# Refining a minibinder against a Chloroflexota endonuclease

The target is an mRNA-degrading endonuclease from Chloroflexota.

Target sequence: MTECPDRGDLITCYFGDTSGHEQSGYRRALVLSPIVINYPSHLAIVCPTTNQKRGYPFEVDIPEGLKVTGVILVNQLRTVDWSSRNVEIIDHLPKYELSKVQSLIAKLIF

Starting minibinder: GEREKLYFFLMFLPGNDPELMEKAAKKFLKKMSKKEIKEVIREFFSYIKNKEDKKYIIEEAAENAKDNPDARKMVELMKEVLKEQ

A model of the two together, with the target as the first chain:
Amino acid sequence: MTECPDRGDLITCYFGDTSGHEQSGYRRALVLSPIVINYPSHLAIVCPTTNQKRGYPFEVDIPEGLKVTGVILVNQLRTVDWSSRNVEIIDHLPKYELSKVQSLIAKLIF
Amino acid sequence: GEREKLYFFLMFLPGNDPELMEKAAKKFLKKMSKKEIKEVIREFFSYIKNKEDKKYIIEEAAENAKDNPDARKMVELMKEVLKEQ
Repeated sequence: MTECPDRGDLITCYFGDTSGHEQSGYRRALVLSPIVINYPSHLAIVCPTTNQKRGYPFEVDIPEGLKVTGVILVNQLRTVDWSSRNVEIIDHLPKYELSKVQSLIAKLIF
Repeated sequence: GEREKLYFFLMFLPGNDPELMEKAAKKFLKKMSKKEIKEVIREFFSYIKNKEDKKYIIEEAAENAKDNPDARKMVELMKEVLKEQ
């Protein structure tokens, strides 16, 4: 079932490059941009997640009990075309952790 | 650079945090000309084919800007770009 992702969704997304210079593959990520932007643009801003916690200040812990584990890498945000990358929505980040991510984005980007 | 940051800011519009929106808008208006800001807005809108969807995005941005002056100015620039199309 293909659905447009919304702010707070935890997704799997294909990060492939047909140019052949980088490894491709499915990555888990948090969606940051809202559906009102994502749907008409076919784009979304995402932050990847990882199970390899390093303890850096730009890491936000994913709470227990979700289908995604580990940390959100807030400094690695990027824009993706969700409609062409085989996006699957697999969980949703609670408000508290999403709020922490948004606060870090403000400090890092703006 | 500042163009990429403004592009990400536009992708967060409409945002849920009016203080963040105002702080970011103030920064961009100090560091970029209106011409440069409008160029980035045009690039952002190039990914959105439907004019009505662009209008809806602007309306959501205006609601999130509330009475904040720099956020409102950014919304006015978005409206100016829409009128050109």

All structures and binding effects described here are predicted by computation, not measured in a laboratory.

## Step 1: Phe8 and Asn16

Given alanine in place of Phe8 and leucine in place of Asn16, the binder's predicted binding drops. Originally, Phe8 rests against the target's Ile45, while Asn16, in a loop, grazes its Arg7. The variant cannot be placed reliably on the target. Losing the ring may cost hydrophobic contact, but either replacement could be responsible. The starting design remains the reference, the best so far.

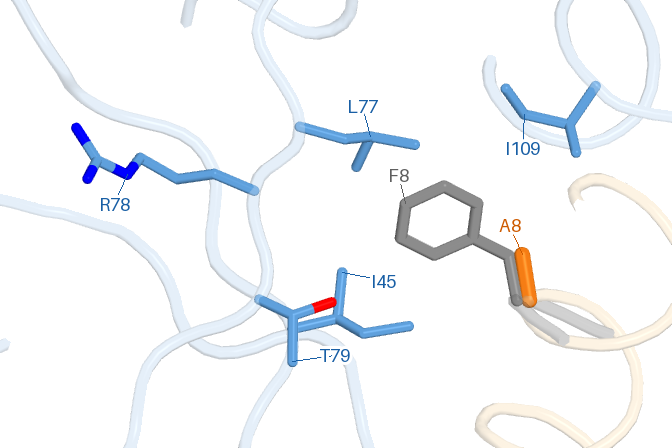
Alanine in place of Phe8 near the target's Ile45 and Leu77, with the old side chain gray, the new one orange and target residues blue. Throughout, dashed lines are the polar contacts of just the one model drawn; the text counts only contacts that most of the models share.

## Step 2: Lys27 and Ile48

Introduce isoleucine in place of Lys27 and alanine in place of Ile48, and you get a decline in predicted binding. Lys27 lies against the target's Phe110 and hydrogen-bonds to its backbone, which an isoleucine side chain cannot do. Ile48 meets the target's Ser41. No dependable bound arrangement emerges, so the two effects cannot be separated, and both replacements are dropped.

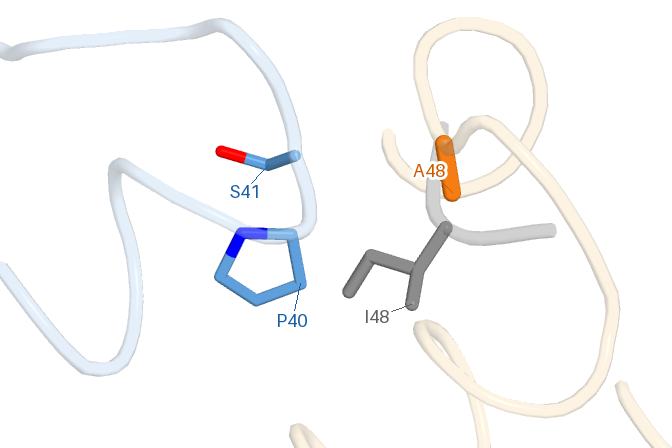
Alanine in place of Ile48, with the target's Pro40 and Ser41.

## Step 3: Leu10

When you put arginine in place of Leu10, predicted affinity falls. This first-helix leucine only brushes the target's Ile37, and the variant's position is uncertain. A charge may disturb the binder's own packing, but the contacts offer no explanation. Leucine stays.

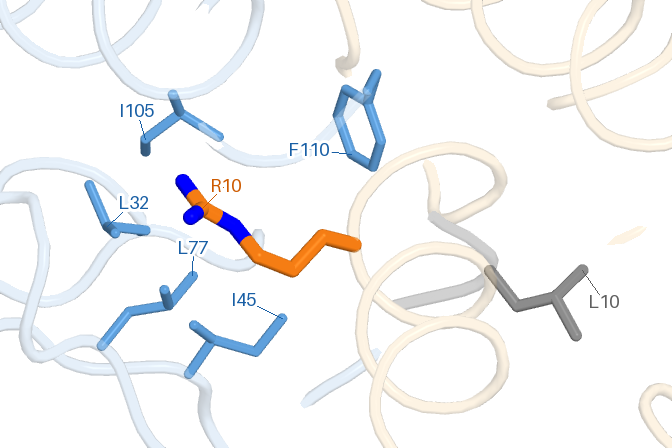
Arginine in place of Leu10, overlaid on the earlier design's pose, with the target's Leu32, Ile45 and Phe110.

## Step 4: Phe12 and Glu60

In the variant with methionine in place of Phe12 and phenylalanine in place of Glu60, modelled recognition of the target is far better. Met12 keeps the backbone hydrogen bond to the target's Arg7 and the contacts with its Leu32 and Ile105, while also reaching Ile45, Leu77 and Phe110. A flexible side chain may fit this hydrophobic patch better than a rigid ring.

On the fourth helix, Glu60 hardly meets the target's Val36, whereas Phe60 covers both Val36 and Pro34, a nonpolar surface suited to a ring. The binder's Leu13 also gains a backbone hydrogen bond to the target's Arg7 and contact with its Ile37, although Met11 and Pro14 give up some contact. Neither replacement can be credited alone, and together they form the new reference.

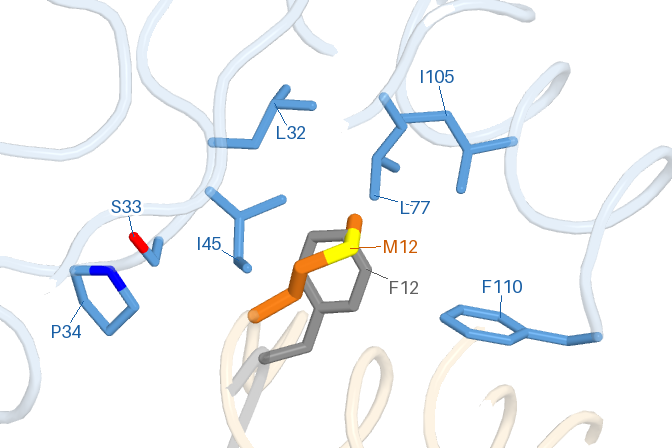
Methionine in place of Phe12 among the target's Leu32, Ile45, Leu77, Ile105 and Phe110.

## Step 5: Lys27

Predicted binding, given leucine in place of Lys27, drops. Leucine sits against the target's Phe110, which the lysine now only skims. However, the binder's Met12 loses that same ring, and its Ile57 loses the target's Val36. The local gain apparently comes at a price elsewhere, so lysine stays.

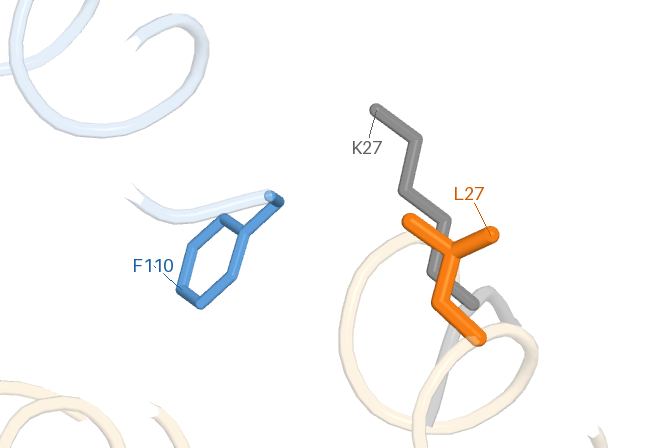
Leucine in place of Lys27 beside the target's Phe110.

## Step 6: Phe28

Introduce valine in place of Phe28 and expected binding declines. Phe28, on the second helix, meets the target's Phe110, and the shorter valine makes no lasting target contact. The binder's Lys5 and Lys27 engage Phe110 instead, but seem to be poor substitutes for an aromatic partner. Phe28 is retained.

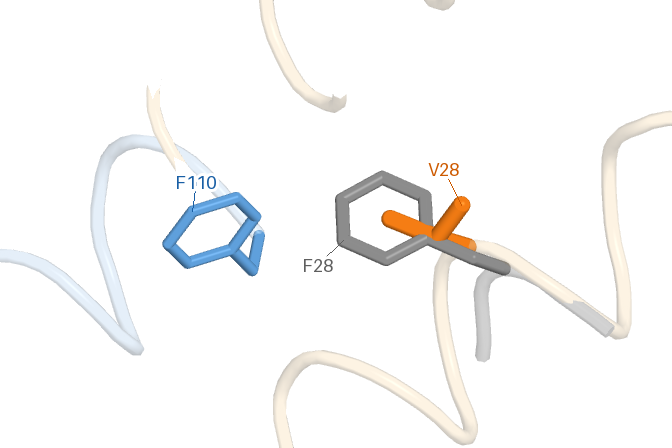
Valine in place of Phe28, with the target's Phe110.

## Step 7: Phe9

When you put leucine in place of Phe9, computed affinity falls. Both side chains touch the target's Phe110, so the contacts do not explain the loss. A broad, flat ring may simply fit better. The reference is unchanged.

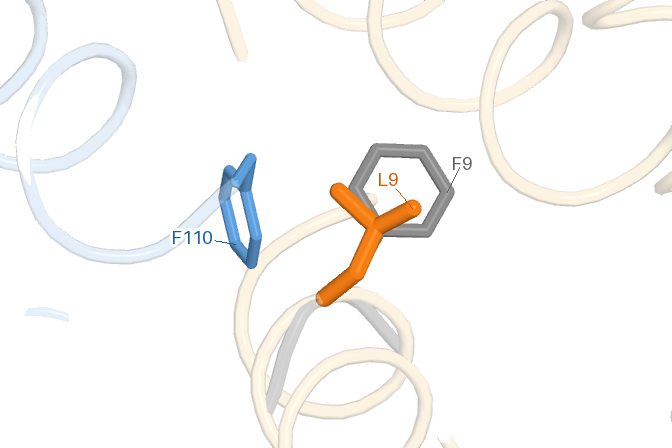
Leucine in place of Phe9 next to the target's Phe110.

## Step 8: Tyr47

With phenylalanine in place of Tyr47, predicted recognition is essentially intact. Either ring leans from the third helix onto the target's Leu43, suggesting that the hydroxyl adds little. With no clear gain, the reference keeps tyrosine.

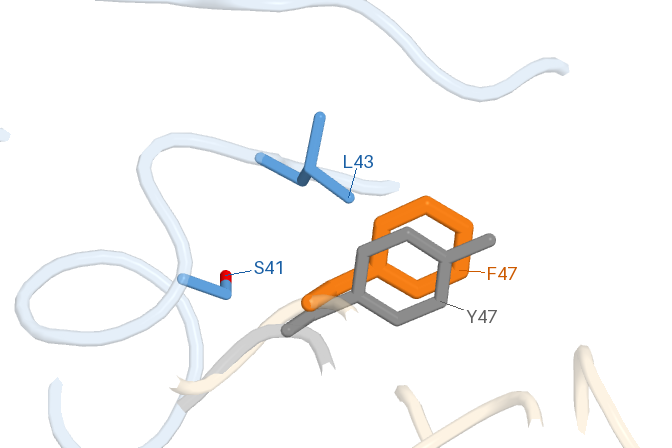
Phenylalanine in place of Tyr47 near the target's Ser41 and Leu43.

## Step 9: Leu20

Modelled binding, given valine in place of Leu20, drops. Leucine reaches from the second helix to the target's helical Gln102 and Ala106, while valine merely grazes Phe110. The binder's Pro14 gains contacts, but its Leu13 loses the hydrogen bond to the target's Arg7. Leucine's extra reach probably matters, and it stays.

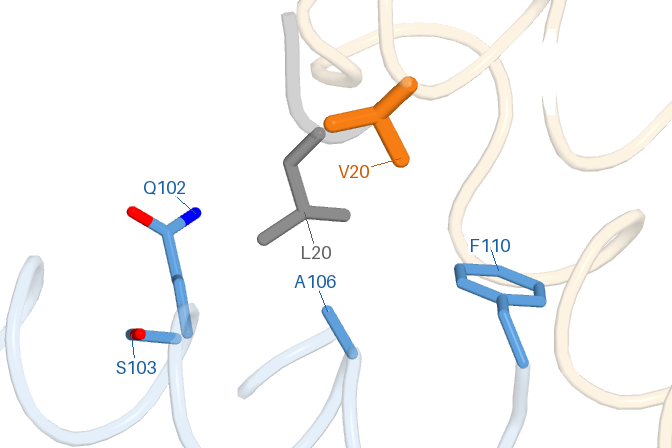
Valine in place of Leu20, with the target's Gln102, Ala106 and Phe110.

## Step 10: Ile57

Introduce tyrosine in place of Ile57 and you get a steep decline in predicted binding. Isoleucine nestles against the target's Val36 and Ile37. Tyrosine keeps only a faint contact with Ile37, and the binder's Leu13 loses that residue. The ring is probably too bulky for this spot and is not kept.

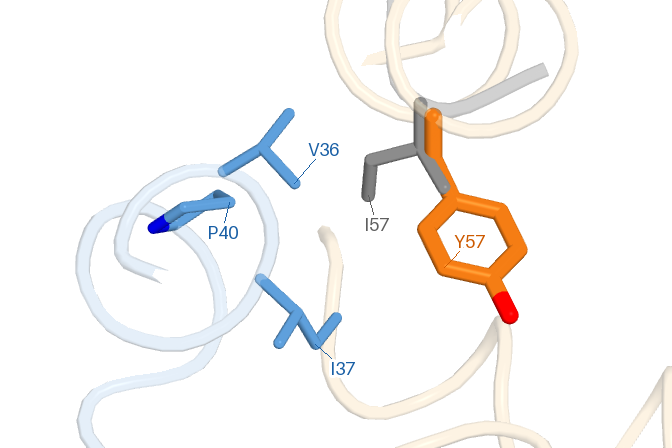
Tyrosine in place of Ile57 near the target's Val36, Ile37 and Pro40.

## Step 11: Lys5

When you put isoleucine in place of Lys5, expected affinity falls sharply. Lysine lies along the target's Ile109, probably using its long hydrocarbon stem, whereas isoleucine finds no stable partner. The binder shifts: Phe9 leaves the target's Phe110, and Met12 loses the target's Ile45 and the hydrogen bond to Arg7. Lysine stays.

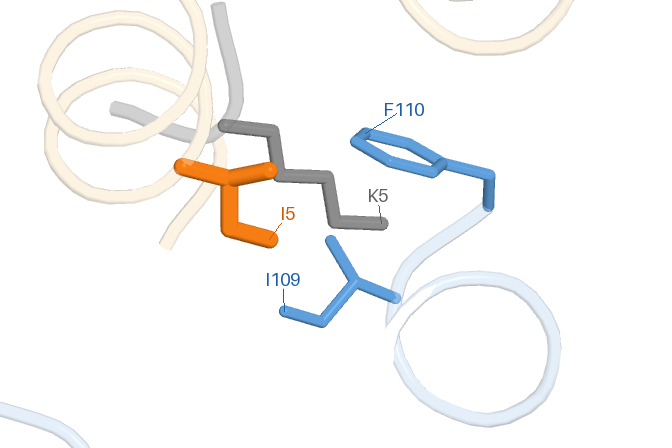
Isoleucine in place of Lys5, with the target's Ile109 and Phe110.

## Step 12: Gly15

With alanine in place of Gly15, computed recognition is about the same. Both residues sit at the fringe of the target's Arg7, so the loop seems to tolerate a methyl group. The binder's Lys27 regains its hydrogen bond to the target's Phe110 without evident benefit. The reference keeps glycine.

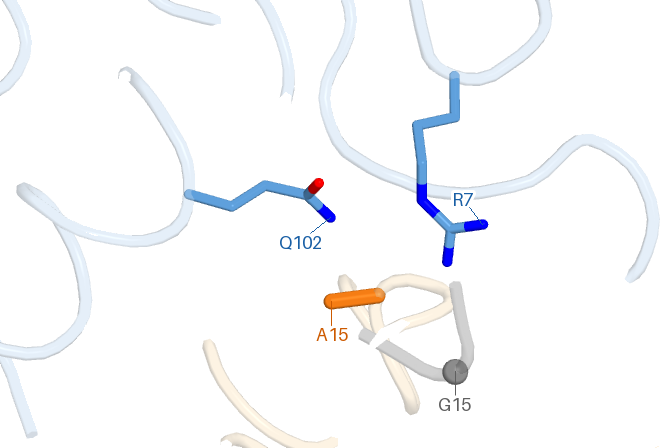
Alanine in place of Gly15 near the target's Arg7 and Gln102.

## Step 13: Ile48

Predicted binding, given alanine in place of Ile48 on its own, drops steeply. Isoleucine covers the target's Ser41, while alanine scarcely reaches Pro40. The binder's Tyr47 picks up Ser41, but its Phe28 loses the target's Phe110. This loop residue may help seat the whole binder, and the result fits step 2. Isoleucine is retained.

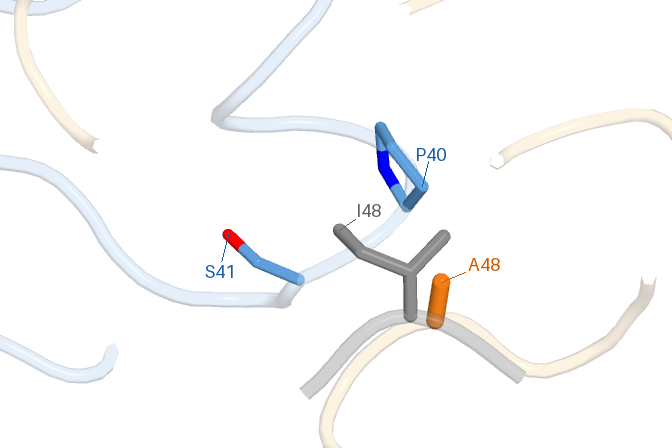
Alanine in place of Ile48 beside the target's Pro40 and Ser41.

## Step 14: Phe44

Introduce leucine in place of Phe44 and modelled binding improves. Phe44, on the third helix, touches the target's Ile37, while leucine shows no persistent target contact in this variant. The contacts do not account for the gain, though a smaller side chain might relieve crowding. This becomes the reference.

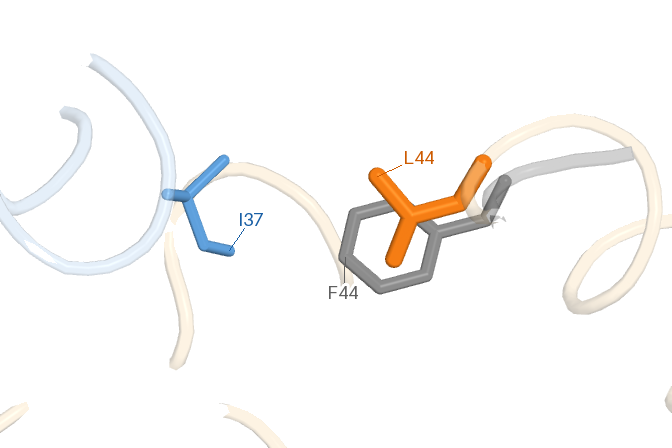
Leucine in place of Phe44, with the target's Ile37.

## Step 15: Asp17

When you put proline in place of Asp17, predicted affinity rises. Aspartate has no regular partner on the target, but proline settles against its Gln102 and Ser103, and the binder's Met21 gains the target's Ala106. Proline restricts the backbone, so it may hold this loop in a useful shape while adding contact. It joins the reference.

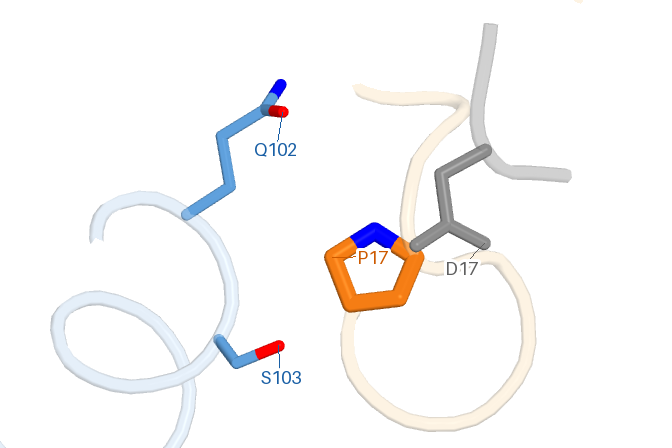
Proline in place of Asp17 beside the target's Gln102 and Ser103.

## Step 16: Asp70

With histidine in place of Asp70, computed recognition is far poorer. Neither residue engages the target from the fifth helix, yet the binder's Leu13 loses the target's Pro34 and Ile37, and its Pro17 loses the target's Ser103. The effect is presumably indirect, perhaps through the binder's fold. Aspartate stays.

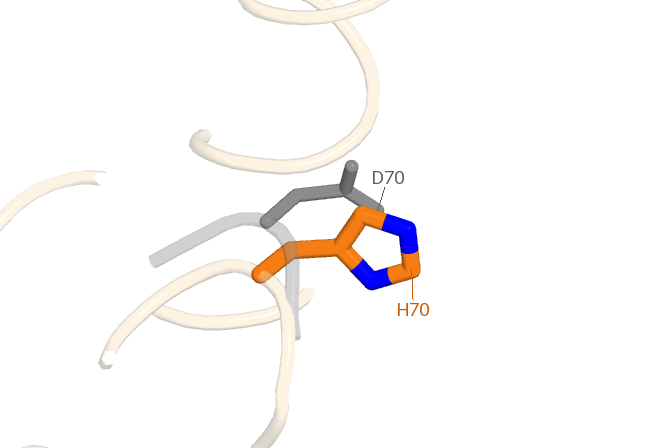
Histidine in place of Asp70, with no target residue close enough to be drawn.

## Step 17: Met11 and Asn16

Expected binding, given glutamate in place of Met11 and proline in place of Asn16, drops sharply. Met11 spans the target's Ile37, Leu43, Ala44 and Ile45, of which glutamate keeps only Ile45. Binder residue 16 skims the target's Gln102 either way. A charge on this hydrophobic surface is the likelier cause, though proline could also distort the loop. Neither replacement is kept.

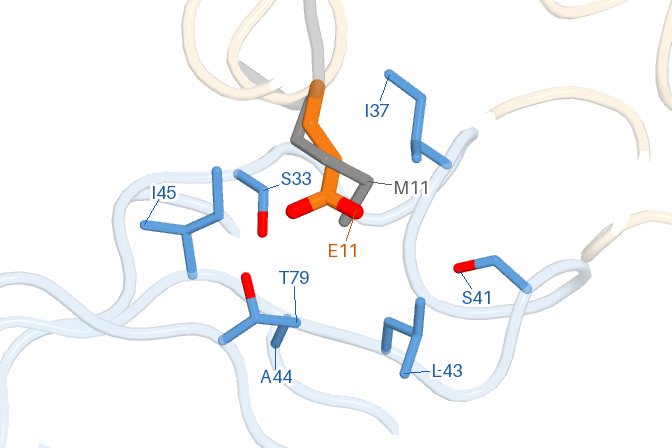
Glutamate in place of Met11 among the target's Ile37, Leu43, Ala44 and Ile45.

## Step 18: Tyr7

Introduce phenylalanine in place of Tyr7 and predicted binding declines. Both rings only brush the target's Leu43 and Thr79. Elsewhere, the binder's Lys5 and Pro14 gain contacts while its Leu13 and Pro17 lose some. Why the hydroxyl matters is unclear from these contacts. Tyrosine stays.

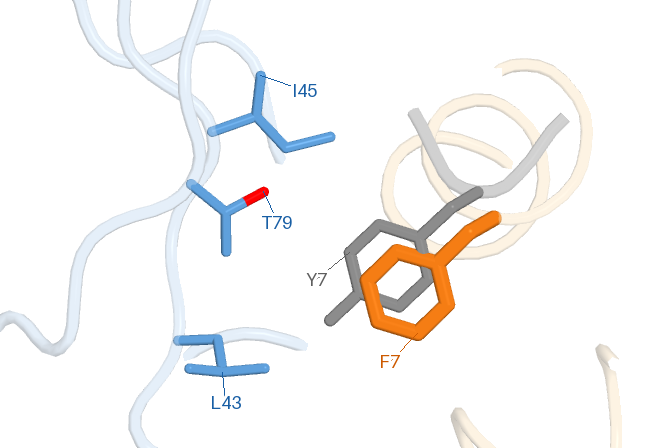
Phenylalanine in place of Tyr7 near the target's Leu43, Ile45 and Thr79.

## The resulting design

The best design is the reference from step 15, carrying Met12, Pro17, Leu44 and Phe60. It is predicted to bind far better than the starting design, with a confidently modelled interface.

Final minibinder: GEREKLYFFLMMLPGNPPELMEKAAKKFLKKMSKKEIKEVIRELFSYIKNKEDKKYIIEFAAENAKDNPDARKMVELMKEVLKEQ

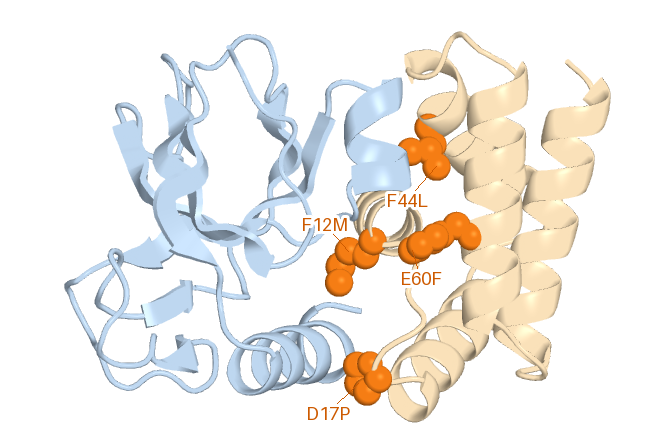
The final complex, with the target pale blue, the binder pale orange and side chains that differ from the start as orange spheres.

## What this target wants

The predictions favor broad hydrophobic coverage. The target's Phe110 is best met by aromatic rings at binder positions 9 and 28. On the binder's first helix, Phe8 and Met11 cover the target's Ile45 and its neighbors, and Met12 reaches its Leu32 and Ile105 while hydrogen-bonding through the backbone to its Arg7. Support for these three comes from contacts and paired replacements only.

Along the target's stretch from Pro34 to Leu43, the favored design offers isoleucines at 48 and 57, a ring at 47 and the phenylalanine at 60 that arrives with Met12. Leucine is preferred to phenylalanine at 44, and touches the target's Ile37 in the final model. The target's helix from Gln102 to Ile109 suits the binder's Pro17, Leu20 and long Lys5.

The predictions argue against shrinking binder residues 9, 20, 28 or 48, enlarging 57 to tyrosine, or adding charge at 10 and probably 11. Swapping the lysine at 5 or 27 for a branched hydrophobic residue also fares poorly, and even Tyr7 and Asp70, with little or no target contact, are best left alone.